The target is an AraC-type arabinose-binding/dimerisation domain-containing protein from Actinomycetota.

Target sequence: MGFTNKSTAETQDFGLAVDRSADLDDITVNFVSIRETHSLKDALAGLPNGQCACPHWGYVLAGTLTVDYGDREESYGPGDAFYMTPGHVPTAEAGSEFVQFSPKDQLAATVAAIQAHMQQLQQA

Starting nanobody, numbered sequentially along the chain: QLQLVESGGGLVQAGGSLRLSCTASGMAVVMGWFRQGPGKEREFVAVIVLKVGSTAYVDSVKGRFTISRDNAKNTLYLQMNSLKSEDTAVYYCAAPFPIPGGYQYWGKGTRVTVSS

A model of the two together, with the target as the first chain:
Amino acid sequence: MGFTNKSTAETQDFGLAVDRSADLDDITVNFVSIRETHSLKDALAGLPNGQCACPHWGYVLAGTLTVDYGDREESYGPGDAFYMTPGHVPTAEAGSEFVQFSPKDQLAATVAAIQAHMQQLQQA
Amino acid sequence: QLQLVESGGGLVQAGGSLRLSCTASGMAVVMGWFRQGPGKEREFVAVIVLKVGSTAYVDSVKGRFTISRDNAKNTLYLQMNSLKSEDTAVYYCAAPFPIPGGYQYWGKGTRVTVSS
């Protein structure tokens, strides 16, 4: 099957957001529901420049996704298709709903880098 | 690896109160409480952003449960008031990675039983 949806994707409830994910070949699809407004700045702090290097393509179903690139800021609202280029720090408003598509291996590497940084801080 | 240790569970009569505690072995950005009732899937209860203190709750506990933290002690609390039989569950402390494709650290859980 070359498709997925929120009902069949694997659910991970983070409290501030709910992520429903599935892989389609080399692409990870994340359906994201935002419960409370938050920025990923603190989660990304251990990465180079505090930024995510994994590209995302997506579509906003509801709410607002604001992306800080350091030298500029972009905002995506309902009905926008977006390309979130490398070097981003996103903030999503409560009630936002969006889907994003990412290269599977690059997304996994980003998560692993964040985990490694958090583990280093715990040992200090 | 971040370690989370819950305490404070027990048997309580409906209408009563309990306070759950969770001690973390290290730094987290977000912490929260989840619960799993008999025959149910684990569900979100409450979450707090440790730096700024903003919170969110599942609707069924709003006004009855209060999440709080003591950053100096690396401790998360859940004050549960006006308990109902449907609050019976194993309560888990969690520290999510709040990014798509992430995961979260989990405690082993503490059991809360609310008798009628």
């Amino acid at each position: 099957m070359g498709f997925t949806n929120k009902s069949t994707a694997e659910t991970q409830d983070f409290g501030l957001a709910v992520d429903r994910s599935a892989d389609l070949d080399d692409i990870t699809v994340n359906f994201v529901s935002i419960r409370e407004t938050h920025s990923l700045k603190d989660a990304l702090a251990g990465l180079p420049n505090g930024q995510c290097a994994c590209p995302h393509w997506g579509y906003v179903l509801a709410g607002t996704l604001t992306v800080d690139y350091g030298d500029r800021e972009e905002s995506y609202g309902p009905g926008d298709a977006f390309y979130m280029t490398p070097g981003h720090v996103p903030t999503a408003e409560a009630g936002s709903e969006f889907v994003q598509f990412s290269p599977k291996d690059q997304l996994a590497a980003t998560v692993a880098a964040i985990q490694a940084h958090m583990q280093q801080l715990q040992q200090a | 690896q971040l370690q989370l240790v819950e305490s404070g569970g027990g048997l309580v009569q409906a209408g009563g109160s309990l306070r759950l505690s969770c001690t973390a072995s290290g730094m987290a950005v977000v912490m929260g409480w989840f619960r799993q009732g008999p025959g149910k899937e684990r569900e979100f209860v409450a979450v707090i952003v440790l730096k700024v203190g903003s919170t969110a709750y599942v609707d069924s506990v709003k006004g009855r449960f209060t999440i709080s933290r003591d950053n100096a002690k690396n401790t998360l609390y859940l004050q549960m008031n006006s308990l109902k039989s449907e609050d019976t569950a194993v309560y888990y402390c969690a520290a999510p990675f709040p990014i798509p494709g992430g995961y979260q650290y989990w405690g082993k859980g503490t059991r809360v039983t609310v008798s009628s």

All structures and binding effects here are computed predictions, not bench measurements.

The predicted affinity with F97T trails far behind that of the starting design, which remains the baseline. The binder's Phe97, in CDR3, lies against Ile114, Gln115 and Met118 on a target helix. With threonine there is no reliable pose, so the loop in its starting arrangement seems to depend on the ring.

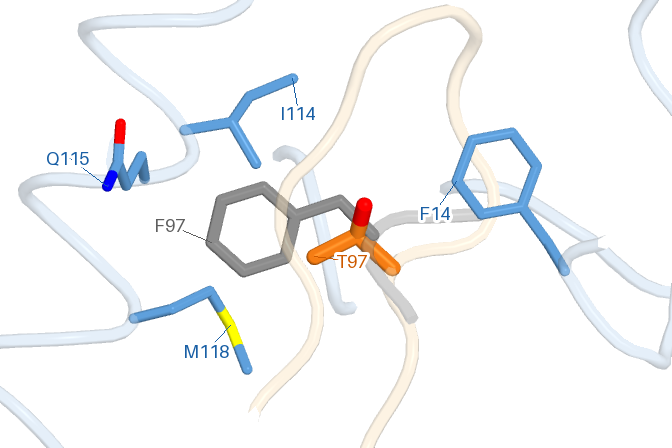
F97T, with the old side chain in gray, the new one in orange, and target Phe14, Ile114, Gln115 and Met118 in blue. Dashes in these pictures mark polar contacts in a single prediction; the text follows the consensus of the predictions, so the two can differ.

Swapped into the baseline, F97N severely impairs predicted binding and is dropped. Again the complex cannot be placed with confidence. A small polar amide is probably a poor substitute for phenylalanine against this largely hydrophobic helix face.

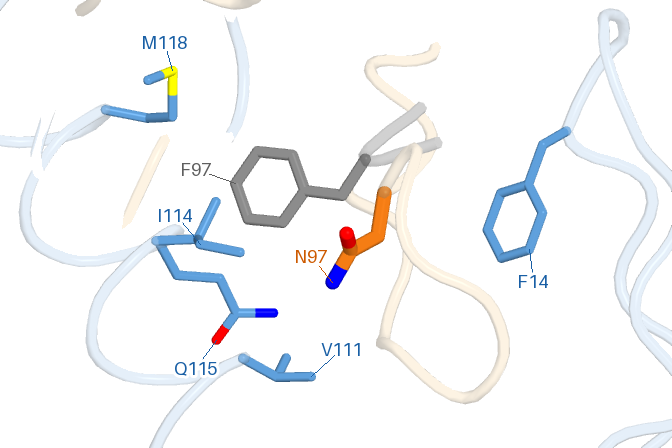
F97N beside target Phe14, Val111, Ile114, Gln115 and Met118.

If you make P96G, predicted binding goes up, and this variant becomes the baseline. The binder's Pro96 rests on target Phe14, whereas glycine only grazes Met118. The pose shifts: binder Phe97 trades target Gln115 for Leu40 and Ala43, and binder Pro98 picks up Phe14. Removing the rigid proline plausibly lets the loop settle differently.

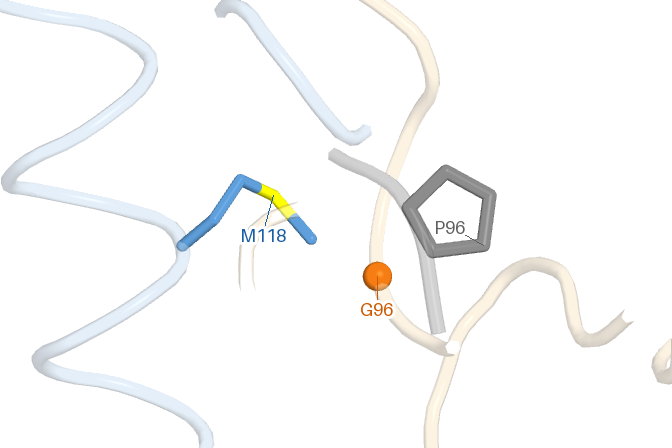
P96G near target Met118, with the old binder laid onto the new pose.

G101N with Q104S is a large predicted gain for binding, and both edits are carried forward. The binder's Asn101 keeps the backbone hydrogen bond to target Gln12 and adds one through its amide. Its Ser104 gives up glutamine's packing against target Gln115, Met118 and Gln119, while its Met27 gains contact with Leu121 and Gln122. Neither edit can be credited separately.

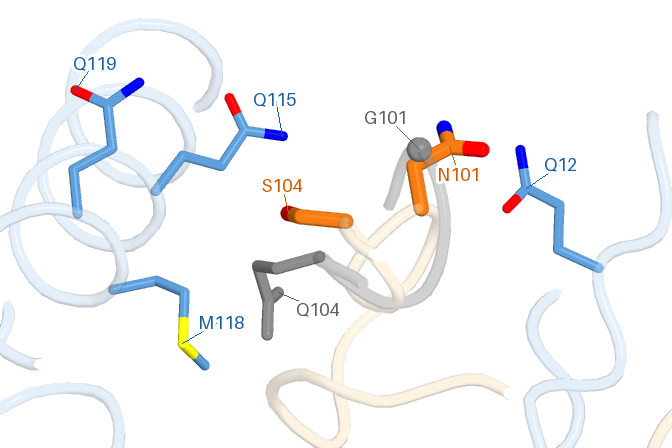
G101N and Q104S with target Gln12, Gln115, Met118 and Gln119.

All told, the A56V plus G96S variant is predicted to bind far more weakly, so the baseline stands. The binder's Ala56 sits against target Arg35 and Glu36; valine keeps Glu36 but exchanges Arg35 for Leu16. Binder Ser96 meets target Phe14, the pose moves, and binder Phe97 loses Ala43 and His117. Extra bulk at either site could be responsible.

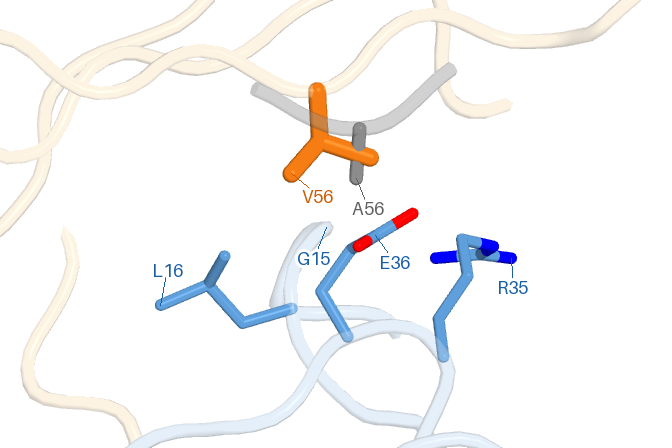
A56V with target Gly15, Leu16, Arg35 and Glu36.

The modelled affinity conferred by T55L roughly equals that of the baseline, and the edit is not kept. Either side chain merely brushes target Glu36, which suggests this position is too peripheral for added hydrophobic surface to help.

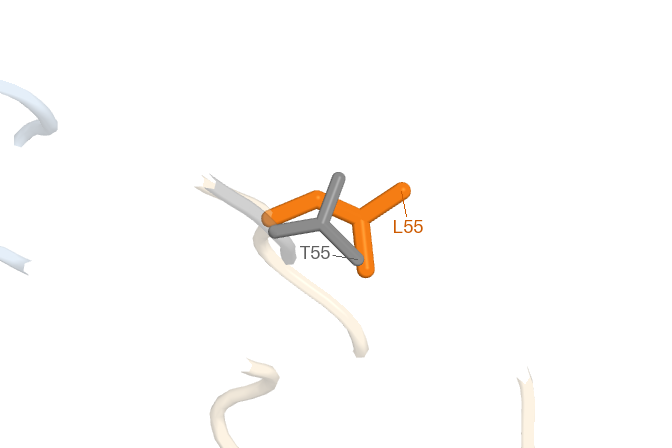
T55L, with no target residue close enough to draw.

Introduced into the baseline, G96D sharply impairs predicted binding, so glycine stays. Glycine hardly reaches target Met118, yet aspartate leaves no dependable pose. The loop may lack room for a side chain here, and a charge would be costly to bury.

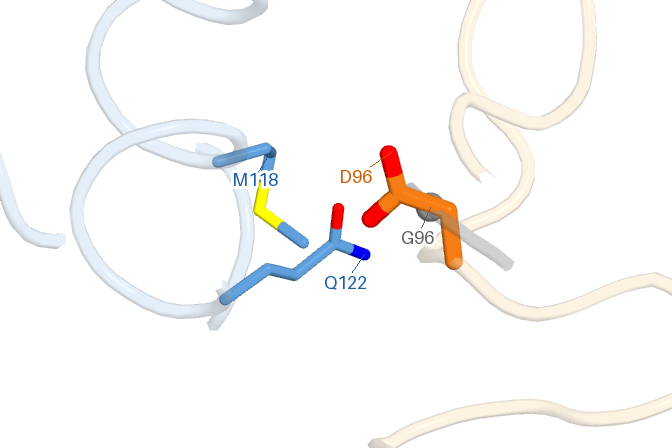
G96D near target Met118 and Gln122.

If you make F97T in the current binder, predicted binding goes up, giving a new baseline. The binder's Phe97 now spans target Ala43, Ile114, His117, Met118 and Leu121. Threonine keeps just Ala43 and Ile114, and binder Gln1 gains a backbone-to-backbone hydrogen bond with target Gln122.

The reduced packing does not itself explain the gain. Still, the same edit fares very badly in the starting design, so its effect depends on the intervening edits at 96, 101 and 104, singly or together. They may seat the loop so that a compact side chain fits better than a ring.

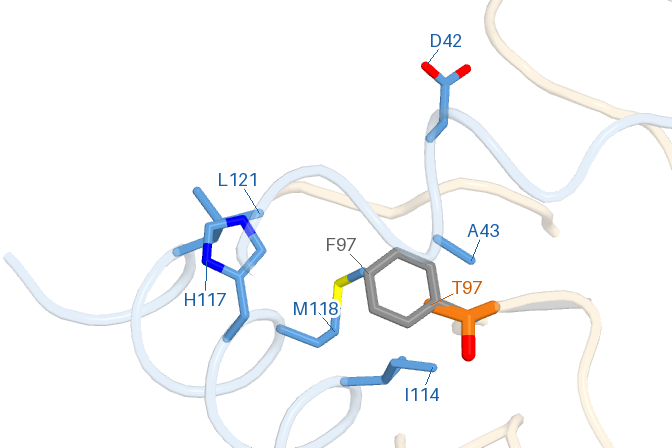
F97T among target Asp42, Ala43, Ile114, His117, Met118 and Leu121.

P98Y is a large loss for predicted binding and is discarded. The binder's Pro98 leans on target Leu16. Tyrosine keeps that contact, reaches His38, Ser39 and Leu40, and hydrogen-bonds to the Ser39 backbone. However, binder Thr97 loses target Ala43 and binder Val29 loses Asp42. Proline's hold on the loop shape may be worth more than the added contacts.

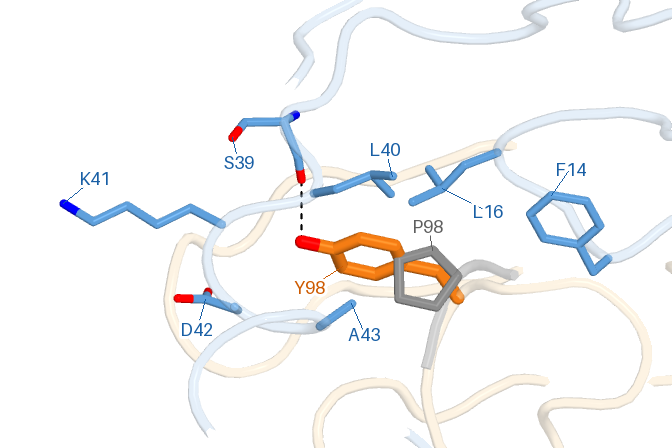
P98Y with target Phe14, Leu16 and Ser39 through Ala43.

Overall, the G96I variant is expected to bind much more weakly and is set aside. Glycine's glancing contact with target Met118 gives way to a complex with no trustworthy pose. Together with the proline and aspartate results, this suggests a need for glycine's small size or backbone freedom.

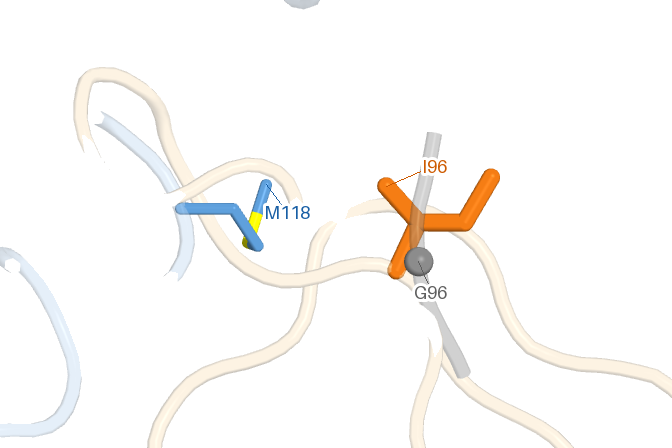
G96I near target Met118, with the variant laid onto the earlier design's pose.

The computed affinity with M27I is about level with the baseline's, and methionine stays. Both residues lie against target Leu121 and hydrogen-bond through their backbone to Gln122, so one hydrophobic side chain appears to stand in for the other.

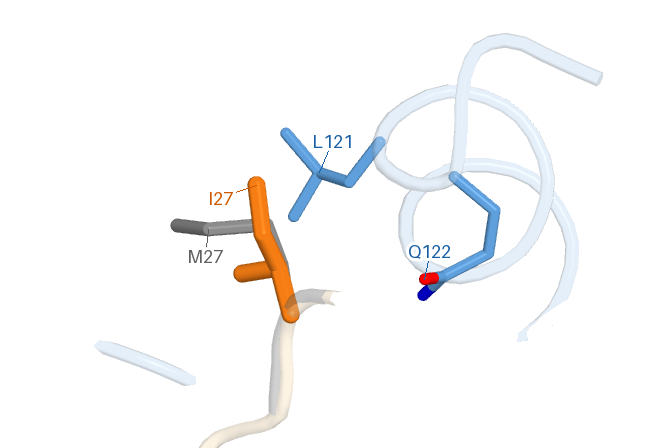
M27I beside target Leu121 and Gln122.

Swapped in together, T97I and Y103Q greatly impair predicted binding, and neither is kept. The binder's Ile97 adds target Gln115 and Met118 to threonine's contacts. Its Tyr103 packs against target Phe14 and hydrogen-bonds to that residue's backbone, whereas glutamine only skims Gln12, Phe14 and Gln115. The pose also shifts. Losing the aromatic anchor is a plausible cause, though crowding at 97 could contribute.

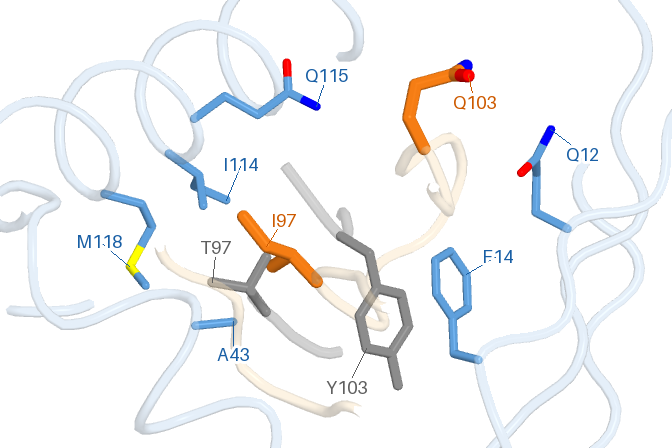
T97I and Y103Q with target Gln12, Phe14, Ala43, Ile114, Gln115 and Met118.

If you make V49W and A56N, modelled binding goes down steeply, so the baseline holds. The binder's Val49 touches target Leu16, and tryptophan adds His38 and a hydrogen bond to the Phe14 backbone. Binder Asn56 leaves target Arg35 and Glu36 to bond with the Gly15 backbone. The binder shifts and loses its backbone hydrogen bonds to target Gln122, perhaps because one or both larger residues lever it out of place.

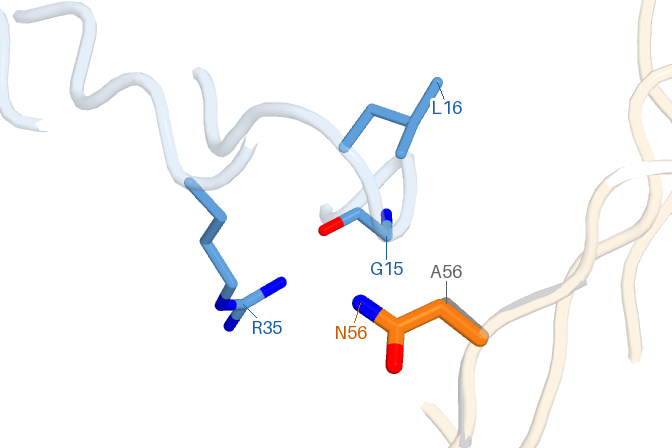
A56N with target Gly15, Leu16 and Arg35, the old binder laid onto the new pose.

P100E is a heavy predicted loss for binding and is rejected. The binder's Pro100 nestles against target Phe14 and Asp19, while glutamate makes only marginal contact with Gln12, Phe14, Leu107 and Val111. Binder Asn101 also loses its hydrogen bond to target Gln12. Lost packing and repulsion from Asp19 are both reasonable suspects.

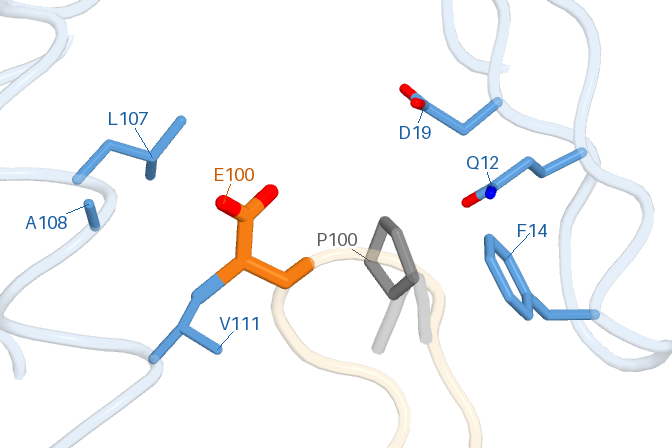
P100E among target Gln12, Phe14, Asp19, Leu107, Ala108 and Val111.

All told, the P100D variant is also predicted to bind far more weakly, and proline stays. There is no reliable pose to inspect, but the result fits the idea that an acid is unwelcome beside target Phe14 and Asp19.

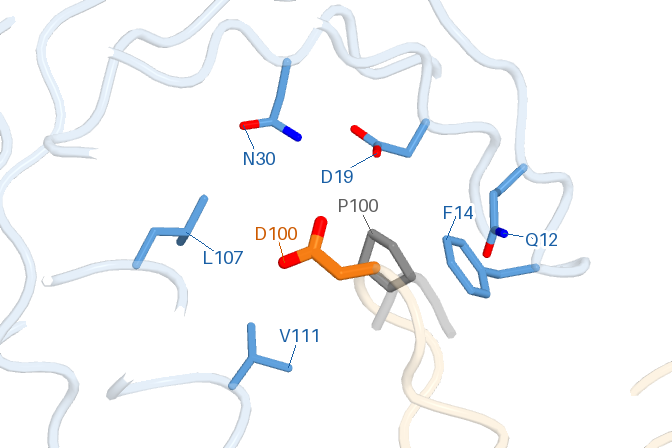
P100D among target Gln12, Phe14, Asp19, Asn30, Leu107 and Val111.

The predicted affinity conferred by N101D about matches that of the baseline, which keeps asparagine. Aspartate preserves the side-chain hydrogen bond to target Gln12 and the backbone one to Gln115, and adds a backbone bond to Gln12. Charge seems tolerable here, probably because either side chain can accept a hydrogen bond from glutamine.

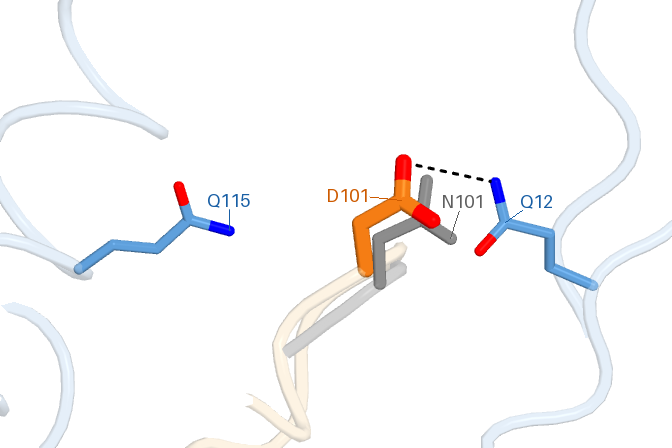
N101D with target Gln12 and Gln115.

Placed in the baseline, M27S leaves predicted binding essentially unaltered and is not adopted. Serine loses the packing against target Leu121 but retains the backbone hydrogen bond to Gln122. Since methionine, isoleucine and serine perform alike, the side chain apparently matters little.

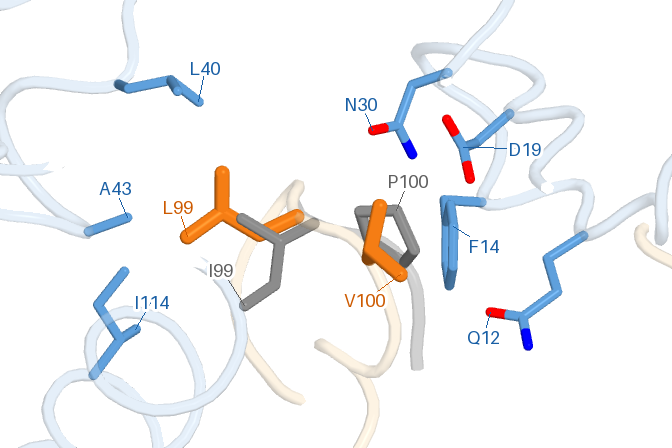
M27S beside target Leu121 and Gln122.

If you make I99L and P100V, expected binding drops a long way, and both are left out. The binder's Leu99 keeps isoleucine's contact with target Ile114 and adds Leu40 and Ala43, while its Val100 meets Phe14 and Asp19 as proline does. Binder Gln1 loses its bond to target Gln122, but that also happens in neutral variants. The contacts do not explain this result; losing proline's backbone restraint is one possibility.

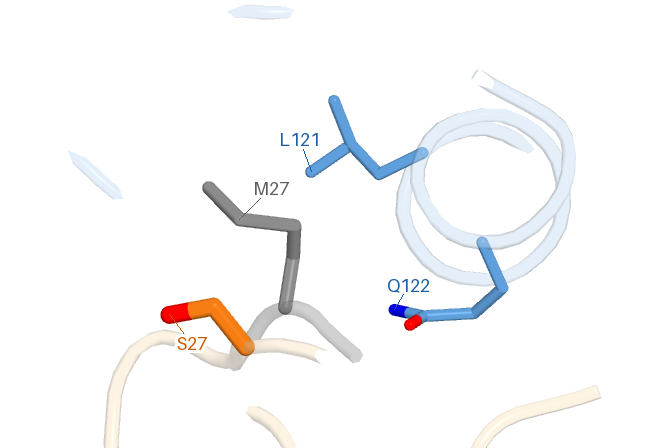
I99L and P100V with target Phe14, Asp19, Leu40, Ala43 and Ile114.

P98R with Y105F is a major loss for predicted binding, leaving the baseline unchanged. The binder's Pro98 rests on target Leu16 and its Tyr105 on Met118 and Gln122, but the variant has no convincing pose. A long, charged replacement for proline could disrupt the loop, although the missing tyrosine hydroxyl cannot be excluded.

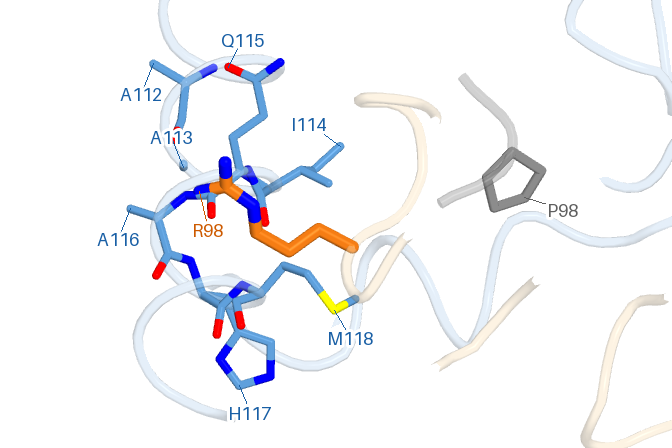
P98R near target Ala112 through Met118, with the variant laid onto the earlier design's pose.

The best design overall carries P96G, F97T, G101N and Q104S. It has a confidently modelled interface and is predicted to bind far better than the start.

Final sequence: QLQLVESGGGLVQAGGSLRLSCTASGMAVVMGWFRQGPGKEREFVAVIVLKVGSTAYVDSVKGRFTISRDNAKNTLYLQMNSLKSEDTAVYYCAAGTPIPNGYSYWGKGTRVTVSS

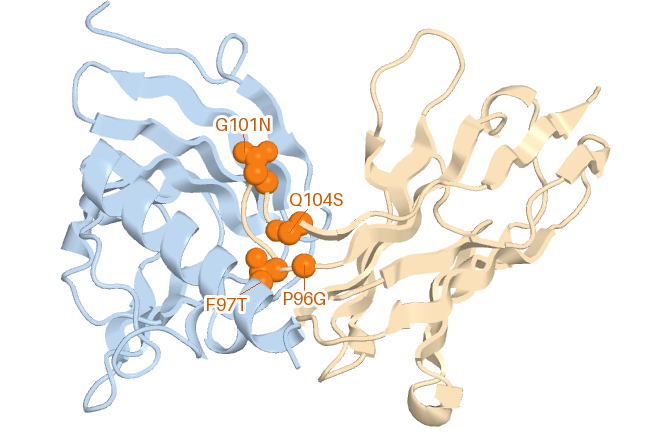
The whole final complex, with the target pale blue, the binder pale orange and side chains that differ from the start as orange spheres.

Against this target, the predictions favor a CDR3 with glycine at 96 and prolines at 98 and 100, the prolines lying against target Leu16 and Phe14 respectively. In that setting, compact threonine at 97 joins hydrophobic Ile99 on target Ile114. Position 101 suits a hydrogen-bond acceptor for target Gln12, and binder Tyr103 supplies both packing and a hydrogen bond at Phe14.

Outside that loop, the favored design keeps valine at 49 against target Leu16, alanine at 56 against Arg35 and Glu36, and a salt bridge from binder Lys51 to target Asp42. Binder positions 27 and 55 look tolerant. The predictions argue against side chains at 96, acids at 100 and bulky replacements at 98, and, less certainly, against enlarging 49 and 56 or removing the ring at 103.